The target is an LprI-like (lysozyme inhibitor) N-terminal domain-containing protein from Pseudomonadaceae. The site combines helix and loop residues from two separate stretches of its chain, and the binder is a 69-residue minibinder that meets them with two helices.

Target sequence: MNMSPRMALLTLAWALCGASQARGAESEIEGCFNLSNDQVVACIEPLHQRSEDELNATVQGIRARLKVDLQLFDAAQRAWLEFRSRECAVQSITARGYRDPERQEVLLLKACQVELNNARIQGLKRLQLYCDNCLH

Starting binder: MSETEEERREREKRNPEEKLEDNEEYIEELEERRASSGSGGSVEEVSEELEEAYAAYNALKRRFDRKFA

A model of the two together, with the target as the first chain:
Amino acid sequence: MNMSPRMALLTLAWALCGASQARGAESEIEGCFNLSNDQVVACIEPLHQRSEDELNATVQGIRARLKVDLQLFDAAQRAWLEFRSRECAVQSITARGYRDPERQEVLLLKACQVELNNARIQGLKRLQLYCDNCLH
Amino acid sequence: MSETEEERREREKRNPEEKLEDNEEYIEELEERRASSGSGGSVEEVSEELEEAYAAYNALKRRFDRKFA
């Protein structure tokens, strides 16, 4: 039995939701910025903490499995942390255009860190660490 | 009872509209401050703040139009 027109629209919505899912992932942080100014910090903070915790767990999981190449990995992670610091400083420049630039700067900085943390986590997971001999 | 799609979109629009309005008001306040300032460094400082405020407003407006237009 073919899908109803509404089920077909839902299937097309899944294809468009692929693009909307990119917007949907972006909208979790965007959803925070849509709250009142008094609530935005409380919305972003747990997302930021969760991303920091997951990043730290991912890094430590890799470090625990590396033997010989630990220094190479640690140097790469240190360089990435410096990149994150500088990139998020750049991304927060537009805070100056707001009535309360110090508050906006903190919000933009944390939002930037969440996005970079999540991207780094995915990149580290792509190291394809399924080979036990590669990591011992 | 669950919210309709149109009701959700209007609710999601409310706070971003208020932020756009707040930025417009901030720009108006800066324009008034510049217009009432004498010559000198005070005018230059307000003009820099105004350029930054317009940039922030334009970025907010583009994001708003992309999402809700």
């Amino acid at each position: 039995m073919n899908m109803s027109p509404r089920m077909a629209l839902l299937t097309l919505a899944w294809a468009l939701c692929g693009a909307s899912q990119a917007r949907g992932a972006e909208s979790e942080i965007e959803g925070c910025f849509n709250l009142s100014n008094d609530q935005v910090v409380a919305c972003i903070e747990p997302l930021h903490q969760r991303s920091e915790d997951e990043l730290n767990a991912t890094v430590q999981g890799i470090r625990a499995r590396l033997k010989v190449d630990l220094q190479l990995f640690d140097a790469a992670q240190r360089a990435w942390l410096e990149f994150r610091s500088r990139e998020c400083a750049v991304q927060s420049i537009t805070a100056r255009g707001y009535r309360d630039p110090e508050r906006q700067e903190v919000l933009l900085l944390k939002a930037c860190q969440v996005e970079l943390n999540n991207a780094r986590i995915q990149g580290l997971k792509r190291l394809q660490l399924y080979c036990d001999n590669c990591l011992h | 009872m669950s919210e309709t799609e149109e009701e959700r979109r209007e609710r999601e629009k409310r706070n971003p509209e208020e932020k756009l309005e707040d930025n417009e008001e901030y720009i108006e306040e800066l324009e008034e401050r510049r217009a009432s300032s004498g010559s000198g460094g005070s005018v230059e400082e307000v003009s820099e703040e105004l350029e930054e405020a317009y940039a922030a407003y334009n970025a907010l407006k583009r994001r708003f139009d992309r999402k809700f237009a």

Every structure and every effect on binding here is computed, so treat them as informed guesses rather than measurements.

On the binder's first helix, Asn15 and Pro16 rest against target Leu35 and Asn34, and Lys19 hydrogen-bonds to the backbone of target Phe33 and Leu35. Binder Asp22 and Glu29 form salt bridges with target Arg99, while Tyr26 lies against target Tyr98 and Arg99. On the second helix, Glu52 meets target Arg96, Ala56 sits against target Gly97 and Tyr98, Leu60 touches that same tyrosine, and Arg63 pairs with target Glu30. Each mutant is made from and compared with the working design, meaning the best binder so far. Substitutions are always in the binder.

The Asn15Phe, Ala53Leu mutant looks like a worse binder than the starting design in the prediction. Asn15 normally leans on target Leu35, and Ala53 just grazes target Gly97. The mutant cannot be placed reliably, so its contacts are unknown. Both side chains grow, which suggests crowding, but either could be responsible.

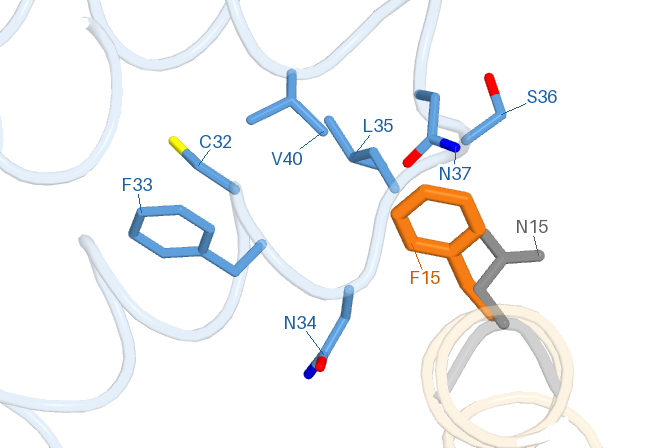
Asn15Phe overlaid on the earlier pose near target Asn34, Leu35 and Ser36, with the old side chain gray, the new one orange and target residues blue. In every panel, a dashed line is a polar contact in that particular model; only those that persist from model to model count as bonds in the text.

With Glu12Tyr, Glu52Gln and Ala53Asn, the modelled interaction loses strength. Glu12 and Ala53 only brush target Asn34 and Gly97, whereas Glu52 lies against target Arg96. No dependable pose emerges for the mutant, and the old contacts don't single out a cause.

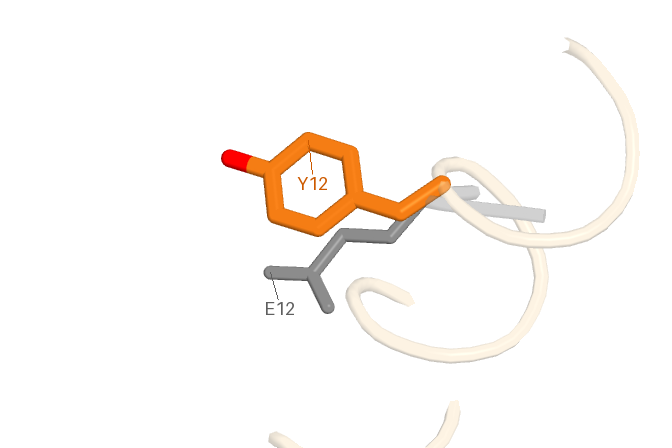
Glu12Tyr overlaid on the earlier pose, with no target residue near enough to draw.

In models of the complex, the Ala56Trp, Arg63Glu mutant binds less favorably than the working design. Its placement is uncertain, but there are two plausible problems. An indole replaces a methyl group that sits against target Gly97 and Tyr98, and the salt bridge partner of target Glu30 turns into a like charge.

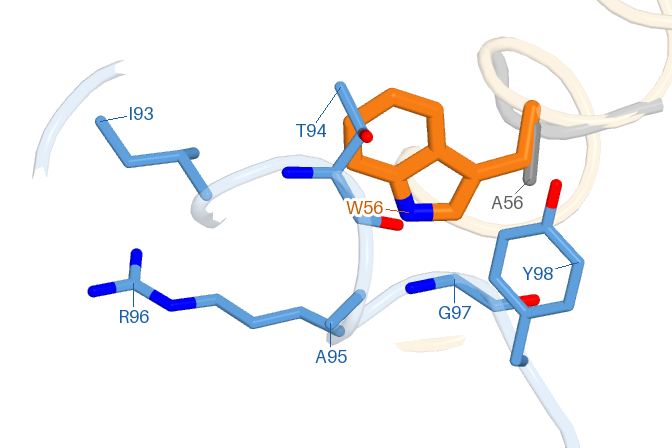
Ala56Trp overlaid on the earlier pose, beside target Ile93 through Tyr98.

The sequence containing Glu25Ile is predicted to bind more loosely. Glu25, on the first helix, has only a glancing contact with target Arg99, yet the mutant has no convincing pose. That contact hardly explains the loss, though a negative charge near the arginine may help from a distance.

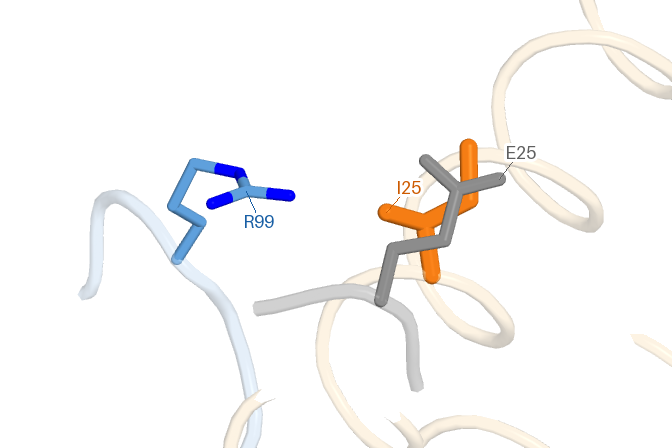
Glu25Ile beside target Arg99.

With Pro16Leu, predicted binding goes up sharply, and this mutant becomes the working design. The leucine only skims target Phe33 and Asn34, where proline rested against Asn34. Elsewhere, binder Glu12 settles against target Asn34 and Lys19 against target Ser36 and Asn37, while binder Leu60 and Arg63 lose their packing with target Tyr98 and Glu30. Proline restricts the backbone and has no amide hydrogen, so replacing it may let the first helix seat better.

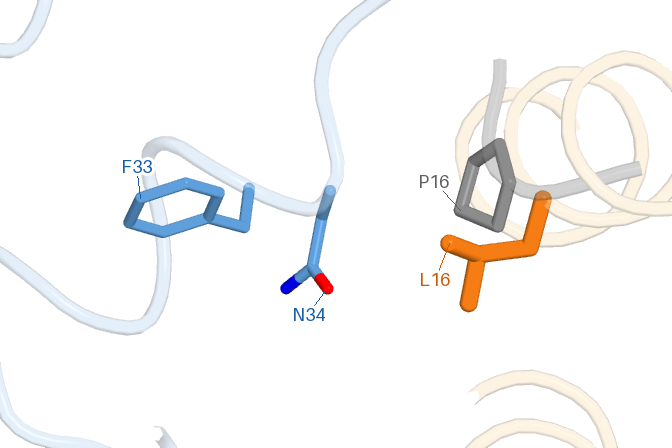
Pro16Leu near target Phe33 and Asn34, with the old binder overlaid on the new pose.

The Asn15Phe, Tyr26Lys, Arg63Ser mutant is modelled as a far worse binder, with no reliable placement. In the working design, Asn15 hydrogen-bonds to the backbone of target Asn34 and touches Leu35 and Ser36, while Tyr26 covers target Tyr98 and Arg99. Arg63 now forms a salt bridge with target Glu26, rests against Phe33, and hydrogen-bonds to Asn34 and the backbone of Glu30 and Phe33. Phenylalanine has no hydrogen-bonding side chain, lysine brings positive charge toward an arginine, and serine is probably too short for Arg63's network. Any of these could hurt.

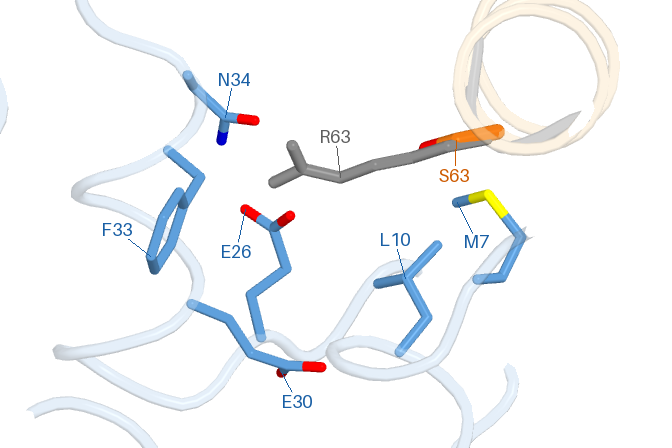
Arg63Ser overlaid on the earlier pose, near target Glu26, Glu30, Phe33 and Asn34.

The interaction made by the Asn58Gln mutant keeps about the same computed strength. Neither amide makes a lasting contact with the target from this spot on the second helix, so the extra methylene presumably has little to affect. Asn58 stays.

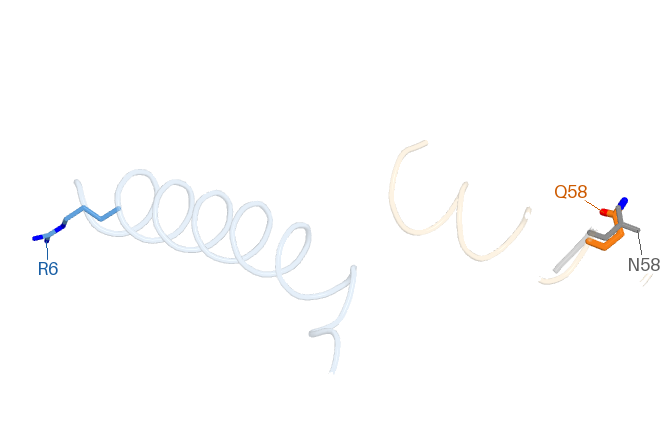
Asn58Gln with target Arg6.

In the modelled complex, the Ala56Met mutant binds far less favorably. Alanine fits against target Gly97 and Tyr98, and with methionine there is no trustworthy pose. Glycine has no side chain, so a helix can come very close to the target backbone here, and a longer residue probably holds it off, even a flexible one.

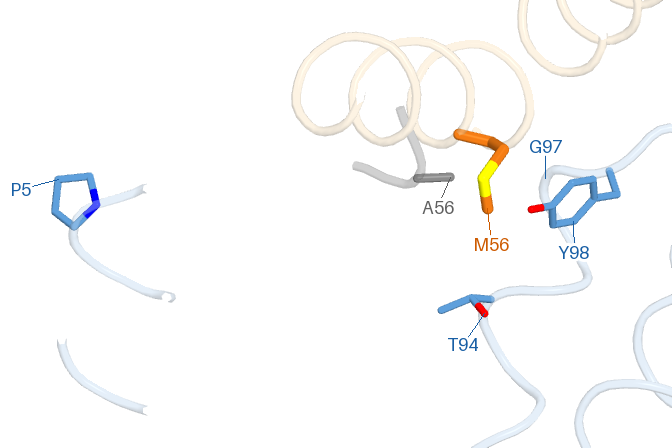
Ala56Met among target Pro5, Thr94, Gly97 and Tyr98.

The sequence containing Glu12Thr, Leu16Val and Arg63Leu is expected to bind much more loosely. Glu12 lay against target Asn34 and Leu16 lightly touched Phe33 and Asn34, but the new contacts can't be read. Leucine at 63 cannot supply arginine's salt bridge or hydrogen bonds, and the β-branched threonine and valine are also less comfortable in a helix, so the blame may be shared.

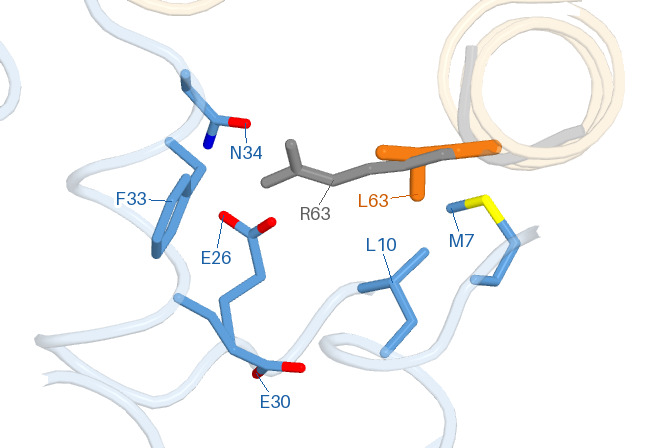
Arg63Leu overlaid on the earlier pose, near target Glu26, Glu30, Phe33 and Asn34.

With Asp22Glu, Ala53Arg and Arg66Asn, computed binding drops steeply, and the pose becomes uncertain. Asp22 holds target Arg99 through a salt bridge and a backbone hydrogen bond, and glutamate keeps the charge but changes the reach. Arginine at 53 adds bulk and positive charge where alanine grazed target Gly97. Both seem likelier causes than the loss of Arg66, which has no persistent target contact.

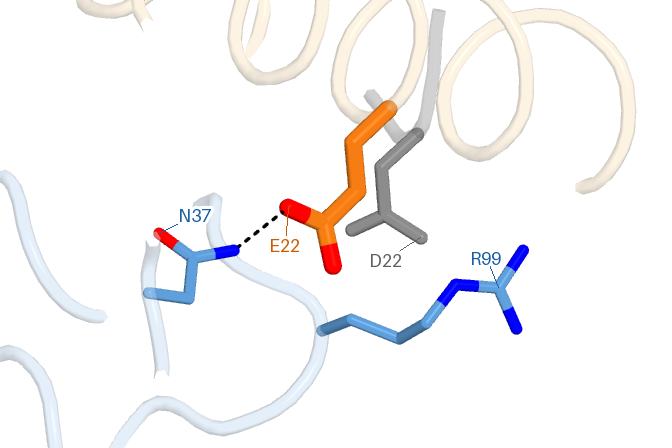
Asp22Glu with target Asn37 and Arg99.

The Ala59Gly mutant looks like neither a better nor a worse binder in the prediction. Neither residue engages the target consistently from this second-helix position. Binder Lys19 loses its contact with target Ser36 at no apparent cost, and the working design is unchanged.

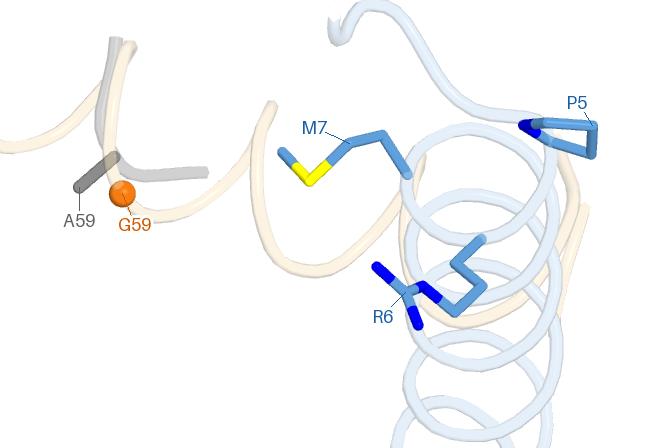
Ala59Gly with target Pro5, Arg6 and Met7.

With Asp22Trp, Glu52Asn and Arg63Met, the predicted interaction loses a great deal of strength. The mutant, which finds no clear seat, gives up the charged partners of target Arg99 and Glu26 and shortens the side chain against target Arg96. Losing salt bridges on both stretches of the site is a reasonable explanation, though no substitution is isolated.

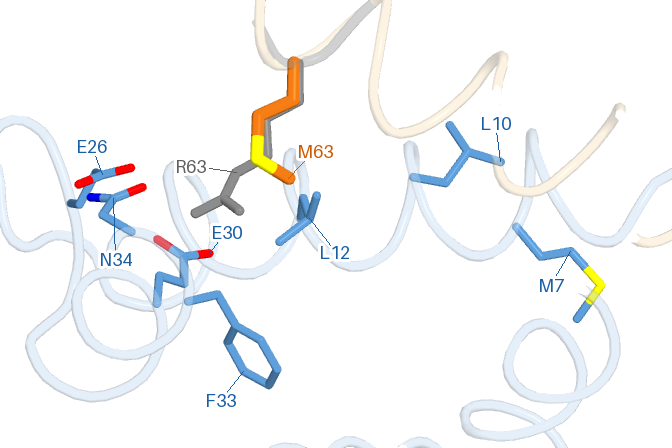
Arg63Met near target Glu26, Glu30, Phe33 and Asn34.

In models of the complex, the Glu12Asn, Ala59Leu mutant binds about as favorably as the working design. Asn12 keeps glutamate's contact with target Asn34, which suggests that no charge is needed there. Leu59 reaches target Thr94, which alanine did not, but the pair brings no net gain and is not carried forward.

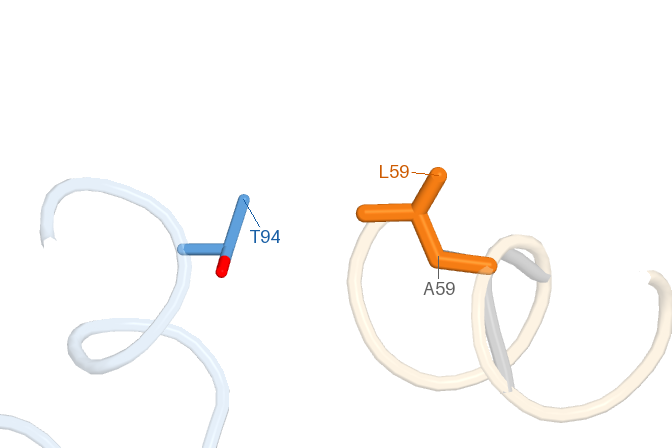
Ala59Leu beside target Thr94, with the old binder overlaid on the new pose.

The sequence containing Ala56Leu is predicted to bind far more loosely. As with methionine, the close fit against target Gly97 and Tyr98 gives way to an ill-defined complex. Both hydrophobic replacements fail on their own, and the mutant carrying tryptophan also lost ground, so size appears to be the limit.

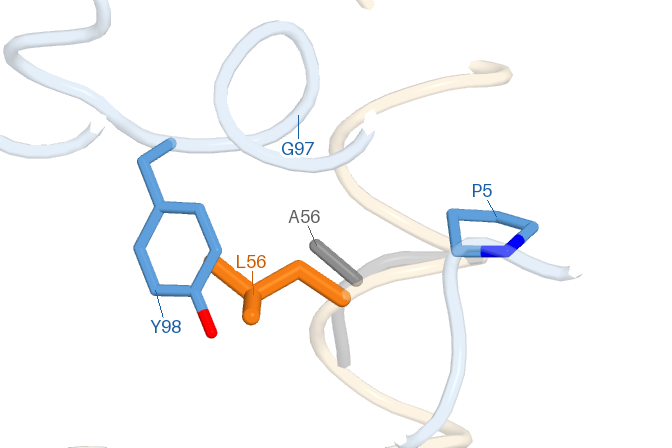
Ala56Leu overlaid on the earlier pose, near target Pro5, Gly97 and Tyr98.

With Lys19Phe, Leu60Val and Arg63Ile, modelled binding falls a long way, leaving no credible pose. Lys19 hydrogen-bonds to the backbone of target Phe33 and Leu35 and lies along Ser36 and Asn37. Phenylalanine cannot donate those bonds, nor can isoleucine replace those of Arg63. Leu60 has no stable target contact at this stage, so the polar losses probably matter more.

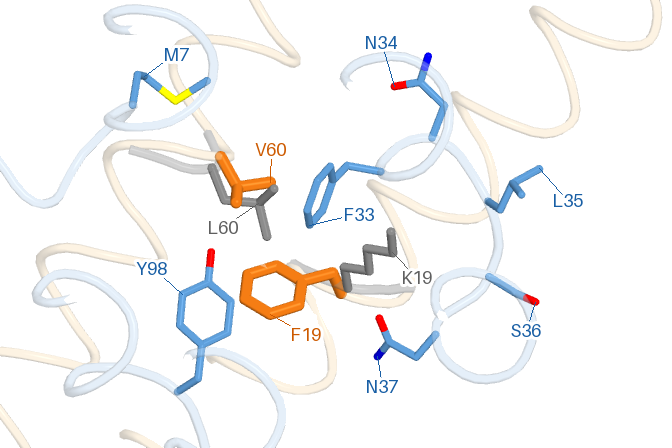
Lys19Phe and Leu60Val overlaid on the earlier pose, with target Phe33 through Asn37 and Tyr98.

The Glu12Ile, Asn23Gln, Tyr54Phe mutant looks like a better binder in the prediction and becomes the working design. Asn23 only brushed target Tyr98, whereas the longer Gln23 hydrogen-bonds from the first helix to the backbone of target Gly97. Ile12 keeps the contact with target Asn34, and position 54 has no regular target contact before or after. Binder Leu60 returns to target Tyr98, and Arg63 gains a salt bridge with target Glu30 while losing its bond to the Phe33 backbone. Gln23 is an appealing explanation, but it is not tested alone.

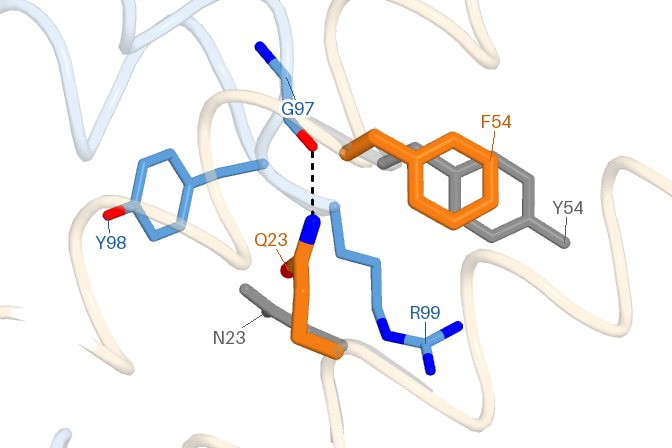
Asn23Gln and Tyr54Phe with target Gly97, Tyr98 and Arg99.

The interaction made by the Glu52Arg, Ala59Val mutant gains predicted strength, and both substitutions are kept. Arg52 lies against target Arg96 as glutamate did, so that contact seems not to depend on opposite charges. Val59 meets target Thr94, where alanine only grazed Tyr98. This added packing may help, but leucine also reached Thr94 in a mutant with no gain, so the credit remains open.

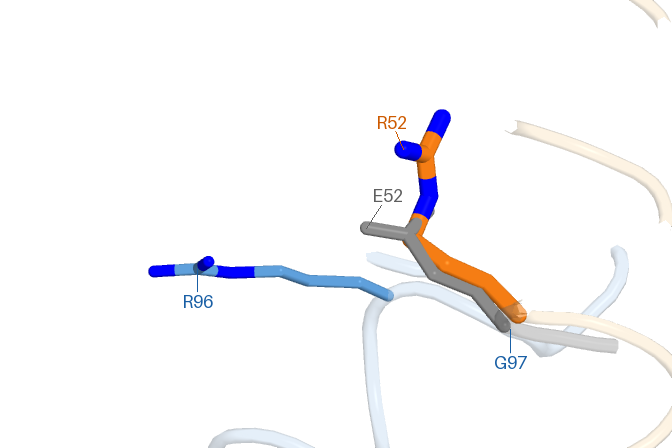
Glu52Arg beside target Arg96 and Gly97.

That mutant is the best design overall. It carries Glu12Ile, Pro16Leu, Asn23Gln, Glu52Arg, Tyr54Phe and Ala59Val, and is predicted to bind far better than the start, with a confidently modelled interface.

Final binder: MSETEEERRERIKRNLEEKLEDQEEYIEELEERRASSGSGGSVEEVSEELERAFAAYNVLKRRFDRKFA

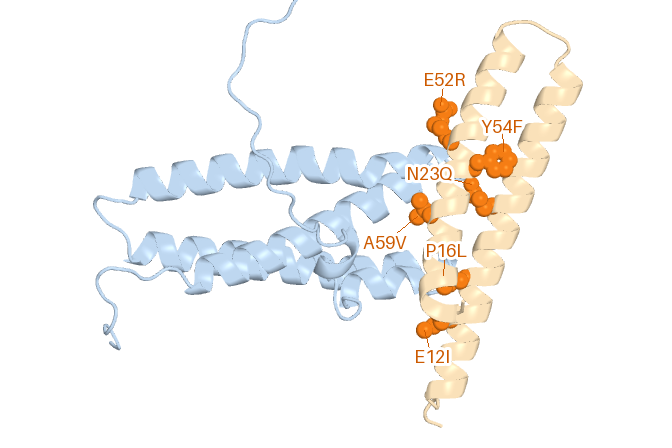
The whole final complex, with the target pale blue, the binder pale orange and the side chains that differ from the start as orange spheres.

For the target stretch from Glu26 to Asn37, the predictions favor hydrogen-bond donors and positive charge. Binder Asn15 and Lys19 engage the backbone, Arg63 bridges target Glu26 and Glu30, and binder Lys67 also pairs with Glu26. Leucine is strongly preferred to proline at 16, while position 12 accepts quite different side chains.

For the target stretch from Thr94 to Arg99, they favor acidic residues at binder positions 22, 25 and 29 around the arginine, Tyr26 and Leu60 against target Tyr98, and Gln23 reaching the backbone of target Gly97. Binder Arg52 and Val59 do well together, and position 56 should stay as small as alanine.

The clearest things to avoid are bulk at 56, proline at 16 and isoleucine at 25. Replacing Asn15, Lys19, Asp22, Tyr26 or Arg63, or enlarging Ala53, also goes with weaker predicted binding, although those substitutions are only ever seen in combination.